# Nanobody substitutions against an Hpt domain-containing protein

Our target was an Hpt domain-containing protein from a Bacteroidota bacterium.

Target sequence: MADNYSNKTVSNLFYLNELAKGDPDFVKEMIDIFLVDNKEEIQVLEKSIQNQDYLSIKEIAHKMKSTVAFVGIDKLIENELGEIERLTLDKSEIQKIEGLFVKVKDICQKAAEELKPKLEILEE

Starting nanobody, numbered sequentially like the target: QVQLVESGGGLVQAGGSLRLSCAASGFTLSLGVVWWYRQAPGKEREWVAAILNGYNKTWYADSVKGRFTISRDNAKNTVYLQMNSLKPEDTAVYYCNVVRISGPYSVDDYWGQGTQVTVSA

The predicted pose of the binder on its target:
Amino acid sequence: MADNYSNKTVSNLFYLNELAKGDPDFVKEMIDIFLVDNKEEIQVLEKSIQNQDYLSIKEIAHKMKSTVAFVGIDKLIENELGEIERLTLDKSEIQKIEGLFVKVKDICQKAAEELKPKLEILEE
Amino acid sequence: QVQLVESGGGLVQAGGSLRLSCAASGFTLSLGVVWWYRQAPGKEREWVAAILNGYNKTWYADSVKGRFTISRDNAKNTVYLQMNSLKPEDTAVYYCNVVRISGPYSVDDYWGQGTQVTVSA
Repeated sequence: MADNYSNKTVSNLFYLNELAKGDPDFVKEMIDIFLVDNKEEIQVLEKSIQNQDYLSIKEIAHKMKSTVAFVGIDKLIENELGEIERLTLDKSEIQKIEGLFVKVKDICQKAAEELKPKLEILEE
Repeated sequence: QVQLVESGGGLVQAGGSLRLSCAASGFTLSLGVVWWYRQAPGKEREWVAAILNGYNKTWYADSVKGRFTISRDNAKNTVYLQMNSLKPEDTAVYYCNVVRISGPYSVDDYWGQGTQVTVSA
């Protein structure tokens, strides 16, 4: 079960490059959008879990399932996000949700660390 | 049976407005970029507006900023281009282009047939 991803790059730019038609300015803007919005999404999700706000947890997990695909981390955490979303229906599984969130946060933070330096390269 | 259908083109006087529609069928617009391109006679095709689905972020070419607005109606699986303060220079065939994530290291790139916009002086 423990994945080897902690020693590997988790993100990639394949999808953003295709979506942007190979234009590095659009790729750079899309990376920046991800970095800003994903950081906020993680913060709101964490606070919603602390407050046991199941509606907010569901909405954020649902949104993140789509947005994490843009930087190629969906295969690592889409199941965790889907399970978080499903568990909100029970309104009693906060500890399980917290456990799943640990991996989601870790992968998103690792992706952010990988992508920030790429903004410098693409500015050329 | 994937299809993009543009509509809403036509003849309009300078200063007028038109709303173009790009309706998608056979797939959803939920994960990707919708581009509006235009091509005037004798010129290269150029983008004018884009929307990144998922983040609801929009872009505009400098020549149309403040005059054109791209928007999305999820319930209708449709993207719109509201074109205000039209100029003769806006005369072109307008194309909708969808680029979306379709699987592992796979994207789809779909084009509509185009709709003519003619702006008379």

Every structure and every verdict on binding here was computed, not measured.

## 1. Asn97Trp

In the model, Asn97Trp made the binder far less sticky than the starting design, which remained our reference, the best design so far. Asn97, in the binder's CDR3 loop, had hydrogen-bonded to target Lys21. Tryptophan merely leaned against that lysine, which also lost its contacts with binder Trp35 and Tyr37 and its salt bridge to binder Asp109. The bulky ring probably crowded the lysine away from its partners.

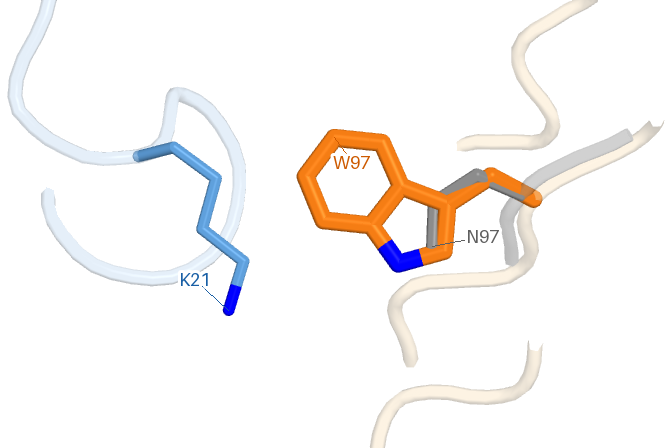
Asn97Trp beside target Lys21, with the old side chain in gray, the new one in orange and the target in blue. Throughout, dashed lines are the polar contacts of just the one model drawn; the discussion ignores those that don't recur across predictions.

## 2. Gly54Phe

For predicted binding, Gly54Phe was beneficial. Glycine at this CDR2 position had only grazed target Lys63 and Thr67. Phenylalanine settled against both, along with Ser66 and Phe70, while binder Tyr55 gained a hydrogen bond to target Asp37. The ring apparently covered a stretch of helix that glycine, having no side chain, left bare. This mutant became the reference.

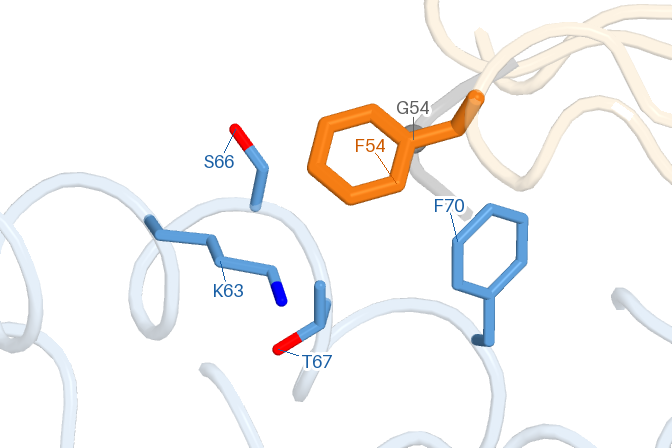
Gly54Phe with target Lys63, Ser66, Thr67 and Phe70.

## 3. Pro104Val

With Pro104Val in place, the binder appeared to match the reference in predicted binding. Proline and valine both rested against target Lys75, so CDR3 seemed not to need proline's rigid ring here. We kept the proline.

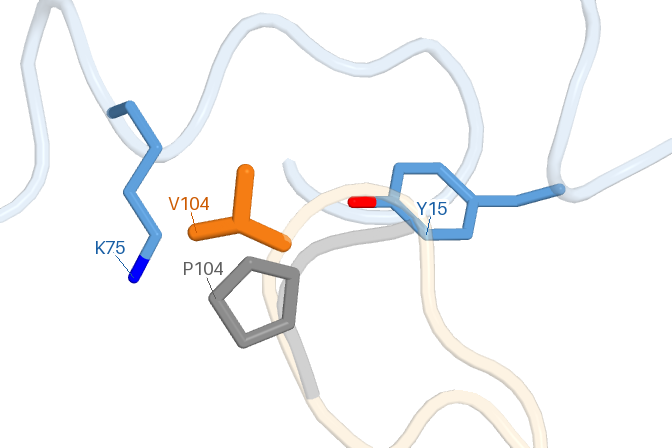
Pro104Val with target Tyr15 and Lys75.

## 4. Tyr55Phe + Val99Ile

Next came Tyr55Phe + Val99Ile, and predicted binding went up. In CDR2, Phe55 kept the tyrosine's contacts with target Ile33, Asp37, Thr67 and Phe70, giving up only the hydrogen bond to Asp37. In CDR3, valine had touched target Leu19 and Lys21, whereas isoleucine touched just Leu19. Binder Asp109 also lost its salt bridge to Lys21.

So we saw a gain despite losing polar bonds. A better nonpolar fit may have been responsible, but we could not credit either substitution alone. Both entered the reference.

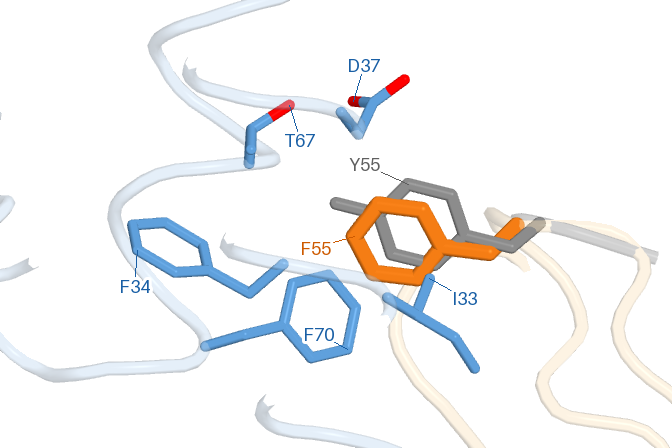
Tyr55Phe with target Ile33, Phe34, Asp37, Thr67 and Phe70.

## 5. Tyr105Phe

Tyr105Phe left the modelled binder about as sticky as the reference. This CDR3 residue lost its hydrogen bond to target Asn12, but still lay against Asn12 and Phe14 and kept its backbone hydrogen bond to Tyr15. The hydroxyl, it seemed, added little. Tyrosine stayed.

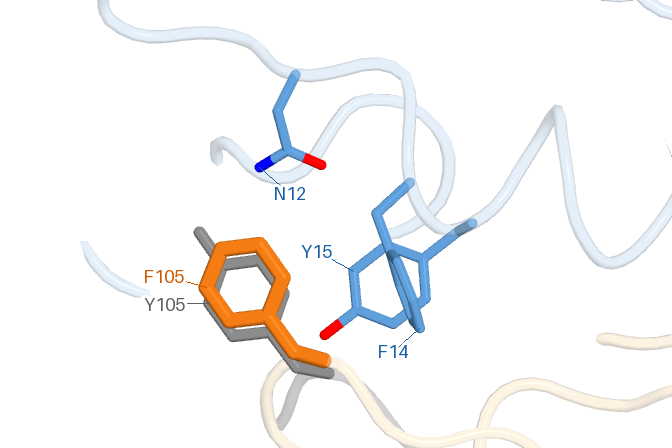
Tyr105Phe with target Asn12, Phe14 and Tyr15.

## 6. Pro104Trp

As far as predicted binding went, Pro104Trp was neutral. Even this much larger side chain found only proline's partner, target Lys75. Taken with the valine result, that suggested a CDR3 position with room to spare and little to gain from filling it. The reference was unchanged.

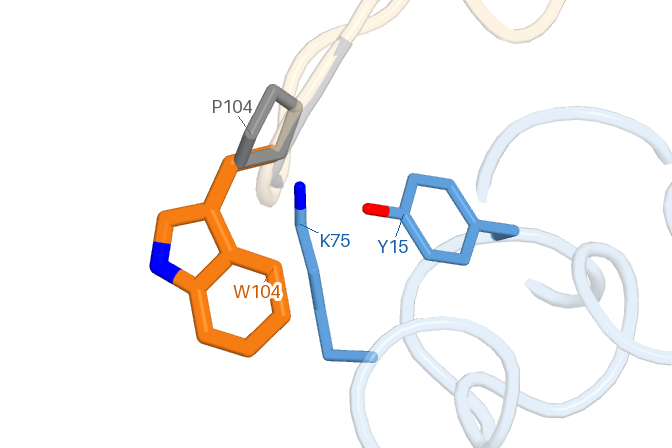
Pro104Trp with target Tyr15 and Lys75.

## 7. Ile99Leu + Tyr105Trp

Carrying Ile99Leu + Tyr105Trp, the binder was predicted to hold level with the reference. Leu99 added target Lys21 to the existing Leu19 contact. Trp105 kept the tyrosine's contacts, apart from the hydrogen bond to target Asn12.

Elsewhere in CDR3, Ile101 reached target Leu19 and Val107 reached target Tyr15, while Gly103 lost its backbone hydrogen bond to Tyr15. These gains and losses may have cancelled. Neither substitution was kept.

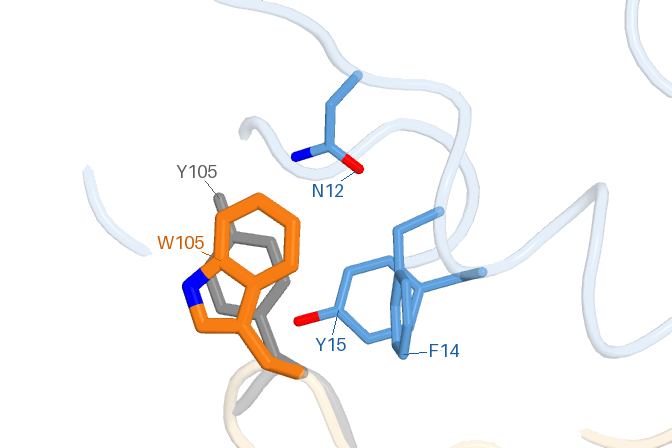
Tyr105Trp with target Asn12, Phe14 and Tyr15.

## 8. Arg100Lys

When we came to Arg100Lys, predicted binding went down. Both side chains were positively charged, and both only brushed target Leu19, so the contacts did not explain the drop. Arginine may have helped to shape CDR3, though that was only a guess. It stayed in the reference.

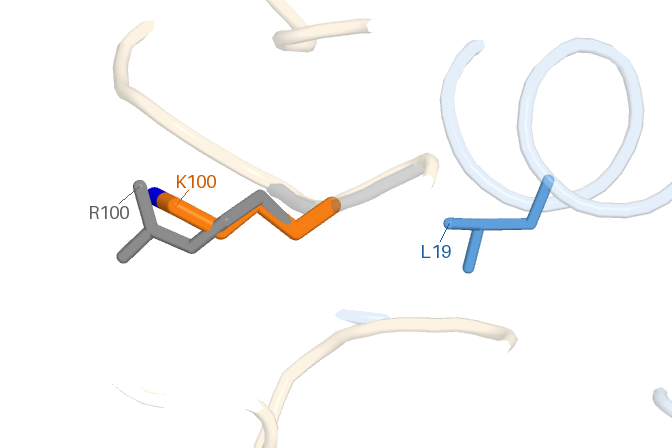
Arg100Lys near target Leu19.

## 9. Ile101Tyr

In the prediction, Ile101Tyr rendered the binder much less sticky. Isoleucine had lain against target Tyr15 and Phe70. Tyrosine lost Phe70, though it made a hydrogen bond to target Asp74 and a backbone one to Tyr15, and binder Val107 gained a contact with Tyr15.

But look at what else went: the backbone hydrogen bonds from binder Gly103 and Tyr105 to Tyr15, and the salt bridge from binder Lys57 to target Glu29. The larger ring probably shifted CDR3, at a cost its new bonds could not repay. We kept isoleucine.

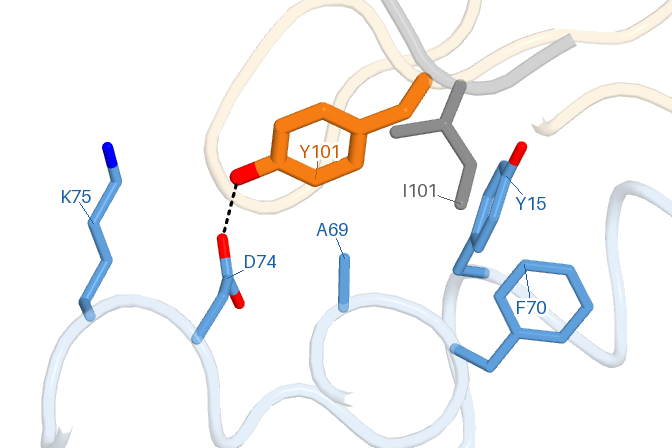
Ile101Tyr with target Tyr15, Ala69, Phe70, Asp74 and Lys75.

## 10. Phe55Tyr + Ile101Leu

The pair Phe55Tyr + Ile101Leu was detrimental to predicted binding. Tyr55 regained its hydrogen bond to target Asp37 but let go of Thr67. Leu101 held on to target Tyr15 and traded Phe70 for Ala69. Binder Leu31 also lost target Ser66, and binder Tyr105 lost target Asn12.

The restored hydrogen bond apparently did not make up for looser packing, although we could not divide the blame between the substitutions. Both were dropped.

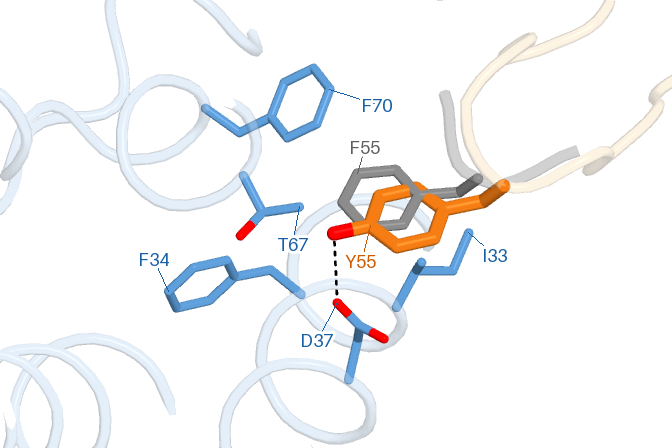
Phe55Tyr with target Ile33, Phe34, Asp37, Thr67 and Phe70.

## 11. Leu31Phe

With Leu31Phe, the binder was expected to underperform the reference. In CDR1, leucine had rested on target Ser66 and Phe70, and phenylalanine kept both and added Ala69. The contacts alone therefore did not account for the result. Perhaps a rigid, flat ring fitted this surface less comfortably. Leucine remained.

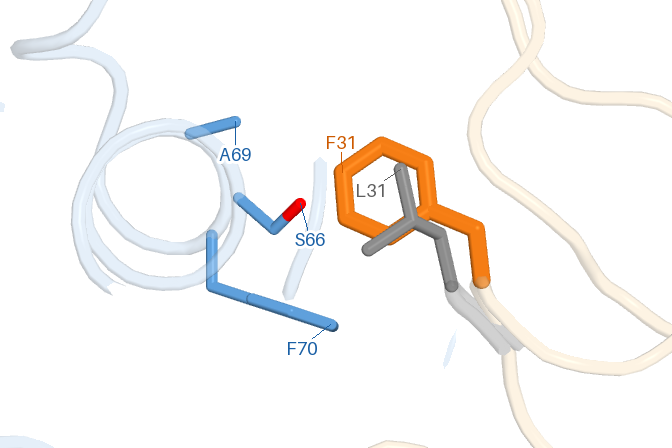
Leu31Phe with target Ser66, Ala69 and Phe70.

## 12. Val33Ile + Ile99Tyr

For Val33Ile + Ile99Tyr, predicted binding fell sharply. Ile33, in CDR1, touched target Leu19 just as valine had. Tyr99 spread from Leu19 onto target Glu18 and Lys21. Binder Ile101 also reached Leu19, while binder Lys57 lost its salt bridge to target Glu29.

Both substitutions added bulk around the same target leucine, so crowding was a plausible cause, from either or both. Neither went forward.

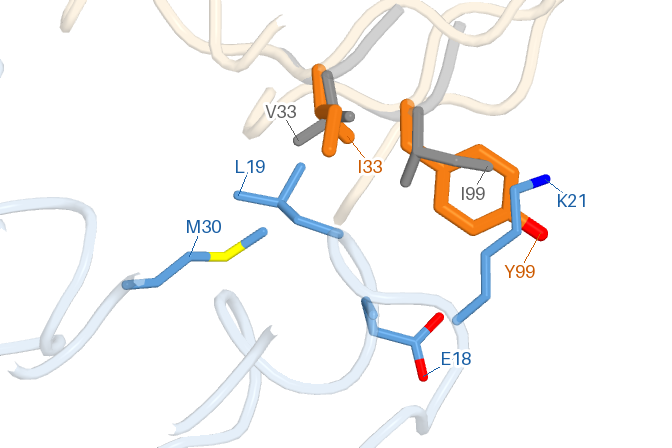
Val33Ile + Ile99Tyr with target Glu18, Leu19, Lys21 and Met30.

## 13. Phe55Gly

Phe55Gly made the binder far less sticky in the model. The ring had spanned target Ile33, Asp37, Thr67 and Phe70, whereas glycine scarcely reached Asp37. Its CDR2 neighbour Phe54 moved onto target Ile33 and Phe34, abandoning Lys63 and Ser66. One ring, it seemed, could not cover both patches. We retained Phe55.

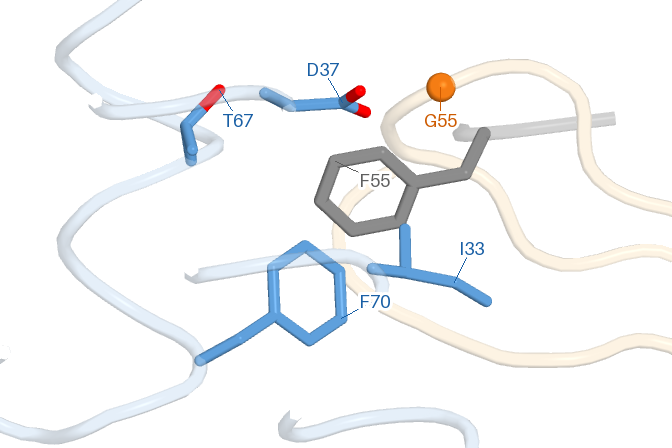
Phe55Gly with target Ile33, Asp37, Thr67 and Phe70.

## 14. Ile99Leu + Ile101Phe

Together, Ile99Leu + Ile101Phe were strongly detrimental to predicted binding. Leu99 again added target Lys21. Phe101 kept target Tyr15 and Phe70 and added Leu19 and Ala69, and binder Val107 reached Tyr15. Yet binder Tyr105 lost its hold on target Asn12, and the bridge from binder Lys57 to target Glu29 broke.

Leu99 had been tolerated alongside Trp105, and a ring at 101 had already fared badly, so Phe101 was the likelier cause, though it was never tested alone. The reference stood.

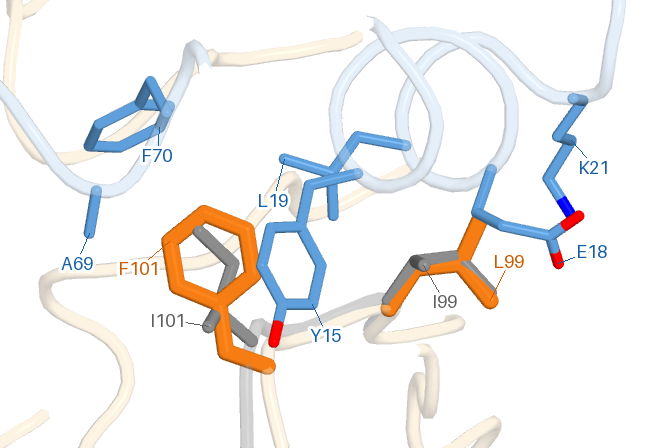
Ile99Leu + Ile101Phe with target Tyr15, Glu18, Leu19, Lys21, Ala69 and Phe70.

## 15. Phe55Ile + Ser106Val

With Phe55Ile + Ser106Val in place, the binder was predicted to fall far short of the reference. Ile55 held target Ile33 but lost Asp37, Thr67 and Phe70. In CDR3, Val106 only skimmed target Phe14 and Tyr15, as serine had.

The visible loss was at 55, suggesting that this patch needed a ring's reach as well as nonpolar character, though Val106 could have contributed. We discarded both.

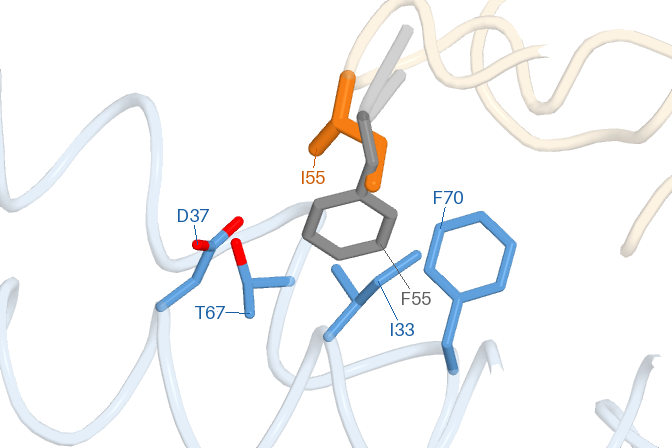
Phe55Ile with target Ile33, Asp37, Thr67 and Phe70.

## 16. Asp109Asn

After Asp109Asn, predicted binding stayed put. This CDR3 aspartate had once bridged to target Lys21, but that bridge had gone with Tyr55Phe + Val99Ile. Neither aspartate nor asparagine now made lasting contact with the target, which probably explained why removing the charge mattered so little. Aspartate stayed.

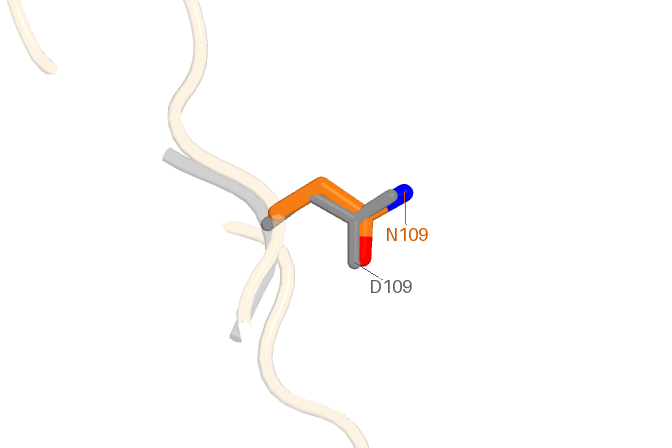
Asp109Asn, with no target residue close enough to be drawn.

## 17. Ser30Thr + Trp59Gly

In the model, Ser30Thr + Trp59Gly left the binder much less sticky. Position 30, in CDR1, hardly reached target Phe70 with either side chain. Trp59, in CDR2, had covered target Phe26, Glu29 and Met30 and hydrogen-bonded to Glu29, and glycine kept none of this. Binder framework residue Trp47 lost Phe26 too, and binder Lys57 lost its bridge to Glu29.

Binder Val33 and Ala50 picked up Phe26, and Ile101 picked up target Leu19, apparently without compensating. The missing tryptophan was the likely cause, although the pair was never separated. Both substitutions were set aside.

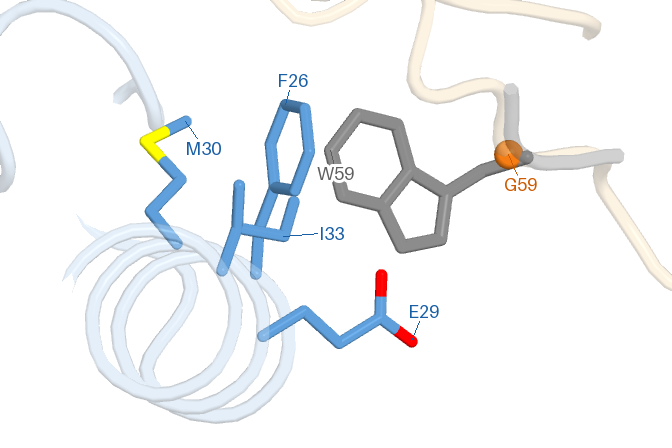
Trp59Gly with target Phe26, Glu29, Met30 and Ile33.

## 18. Phe55Tyr + Ile101Pro

For predicted binding, Phe55Tyr + Ile101Pro was highly detrimental. Tyr55 kept the phenylalanine's contacts, this time with no hydrogen bond to target Asp37. Pro101 retained target Tyr15 but lost Phe70. Binder Val107 gained Tyr15, but binder Leu31 came away from target Ser66 and Phe70, and binder Lys57 lost its bridge to target Glu29.

The same tyrosine had done less badly when paired with Leu101, which pointed to proline for the extra loss. Its short side chain and constrained backbone may have reshaped CDR3. The reference was unchanged.

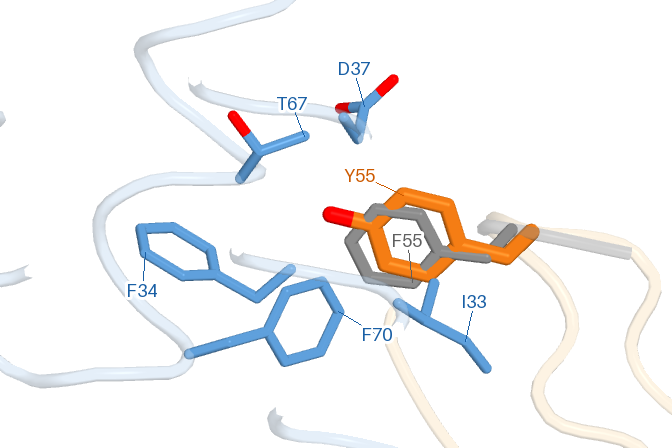
Phe55Tyr with target Ile33, Phe34, Asp37, Thr67 and Phe70.

## The final design and what the target favored

The best design overall carried Gly54Phe + Tyr55Phe + Val99Ile. It was predicted to bind better than the starting nanobody, with a confidently modelled interface.

Final sequence: QVQLVESGGGLVQAGGSLRLSCAASGFTLSLGVVWWYRQAPGKEREWVAAILNFFNKTWYADSVKGRFTISRDNAKNTVYLQMNSLKPEDTAVYYCNVIRISGPYSVDDYWGQGTQVTVSA

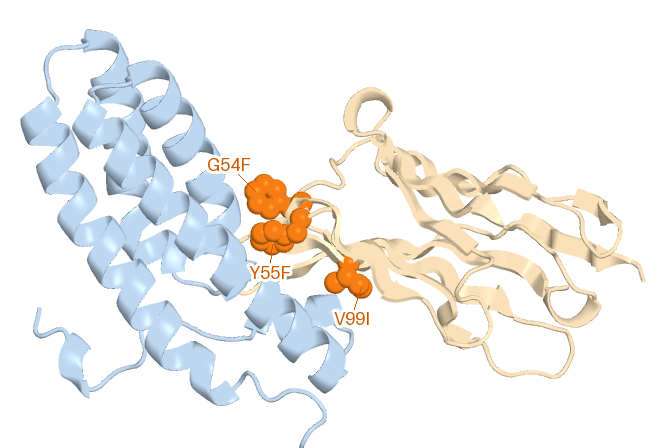
The whole final complex, with the target in pale blue, the binder in pale orange and the side chains that differ from the start as orange spheres.

So what did the predictions favor? In CDR2, they favored broad aromatic cover of the target's helices: Phe54 over Lys63, Ser66, Thr67 and Phe70, Phe55 reaching from Ile33 to Phe70, and Trp59 over Phe26, Glu29 and Met30. Every mutant that removed the ring at 55 or 59 fared far worse. Binder Lys57 paired with target Glu29 nearby, and that bridge vanished in several of the poorest mutants, perhaps as a symptom of a shifted fit.

In CDR1 and CDR3, the predictions favored moderate, branched nonpolar side chains: Leu31 against target Ser66 and Phe70, Val33 and Ile99 around target Leu19, and Ile101 against target Tyr15 and Phe70. Every mutant with a new aromatic ring at 31, 97, 99 or 101 lost ground, and none with a replacement for Ile101 matched the reference. Target Lys21 was better served by the small, polar Asn97, and Arg100 was preferred to lysine for reasons we could not see. Binder positions 104 and 109 tolerated the changes tried, and 105 accepted other aromatic rings.

In short, the predictions favored filling the open surface beside CDR2 while preserving CDR3's backbone hydrogen bonds to target Tyr15. What they argued against was stripping rings from CDR2, or adding bulk where the binder already seemed to fit closely.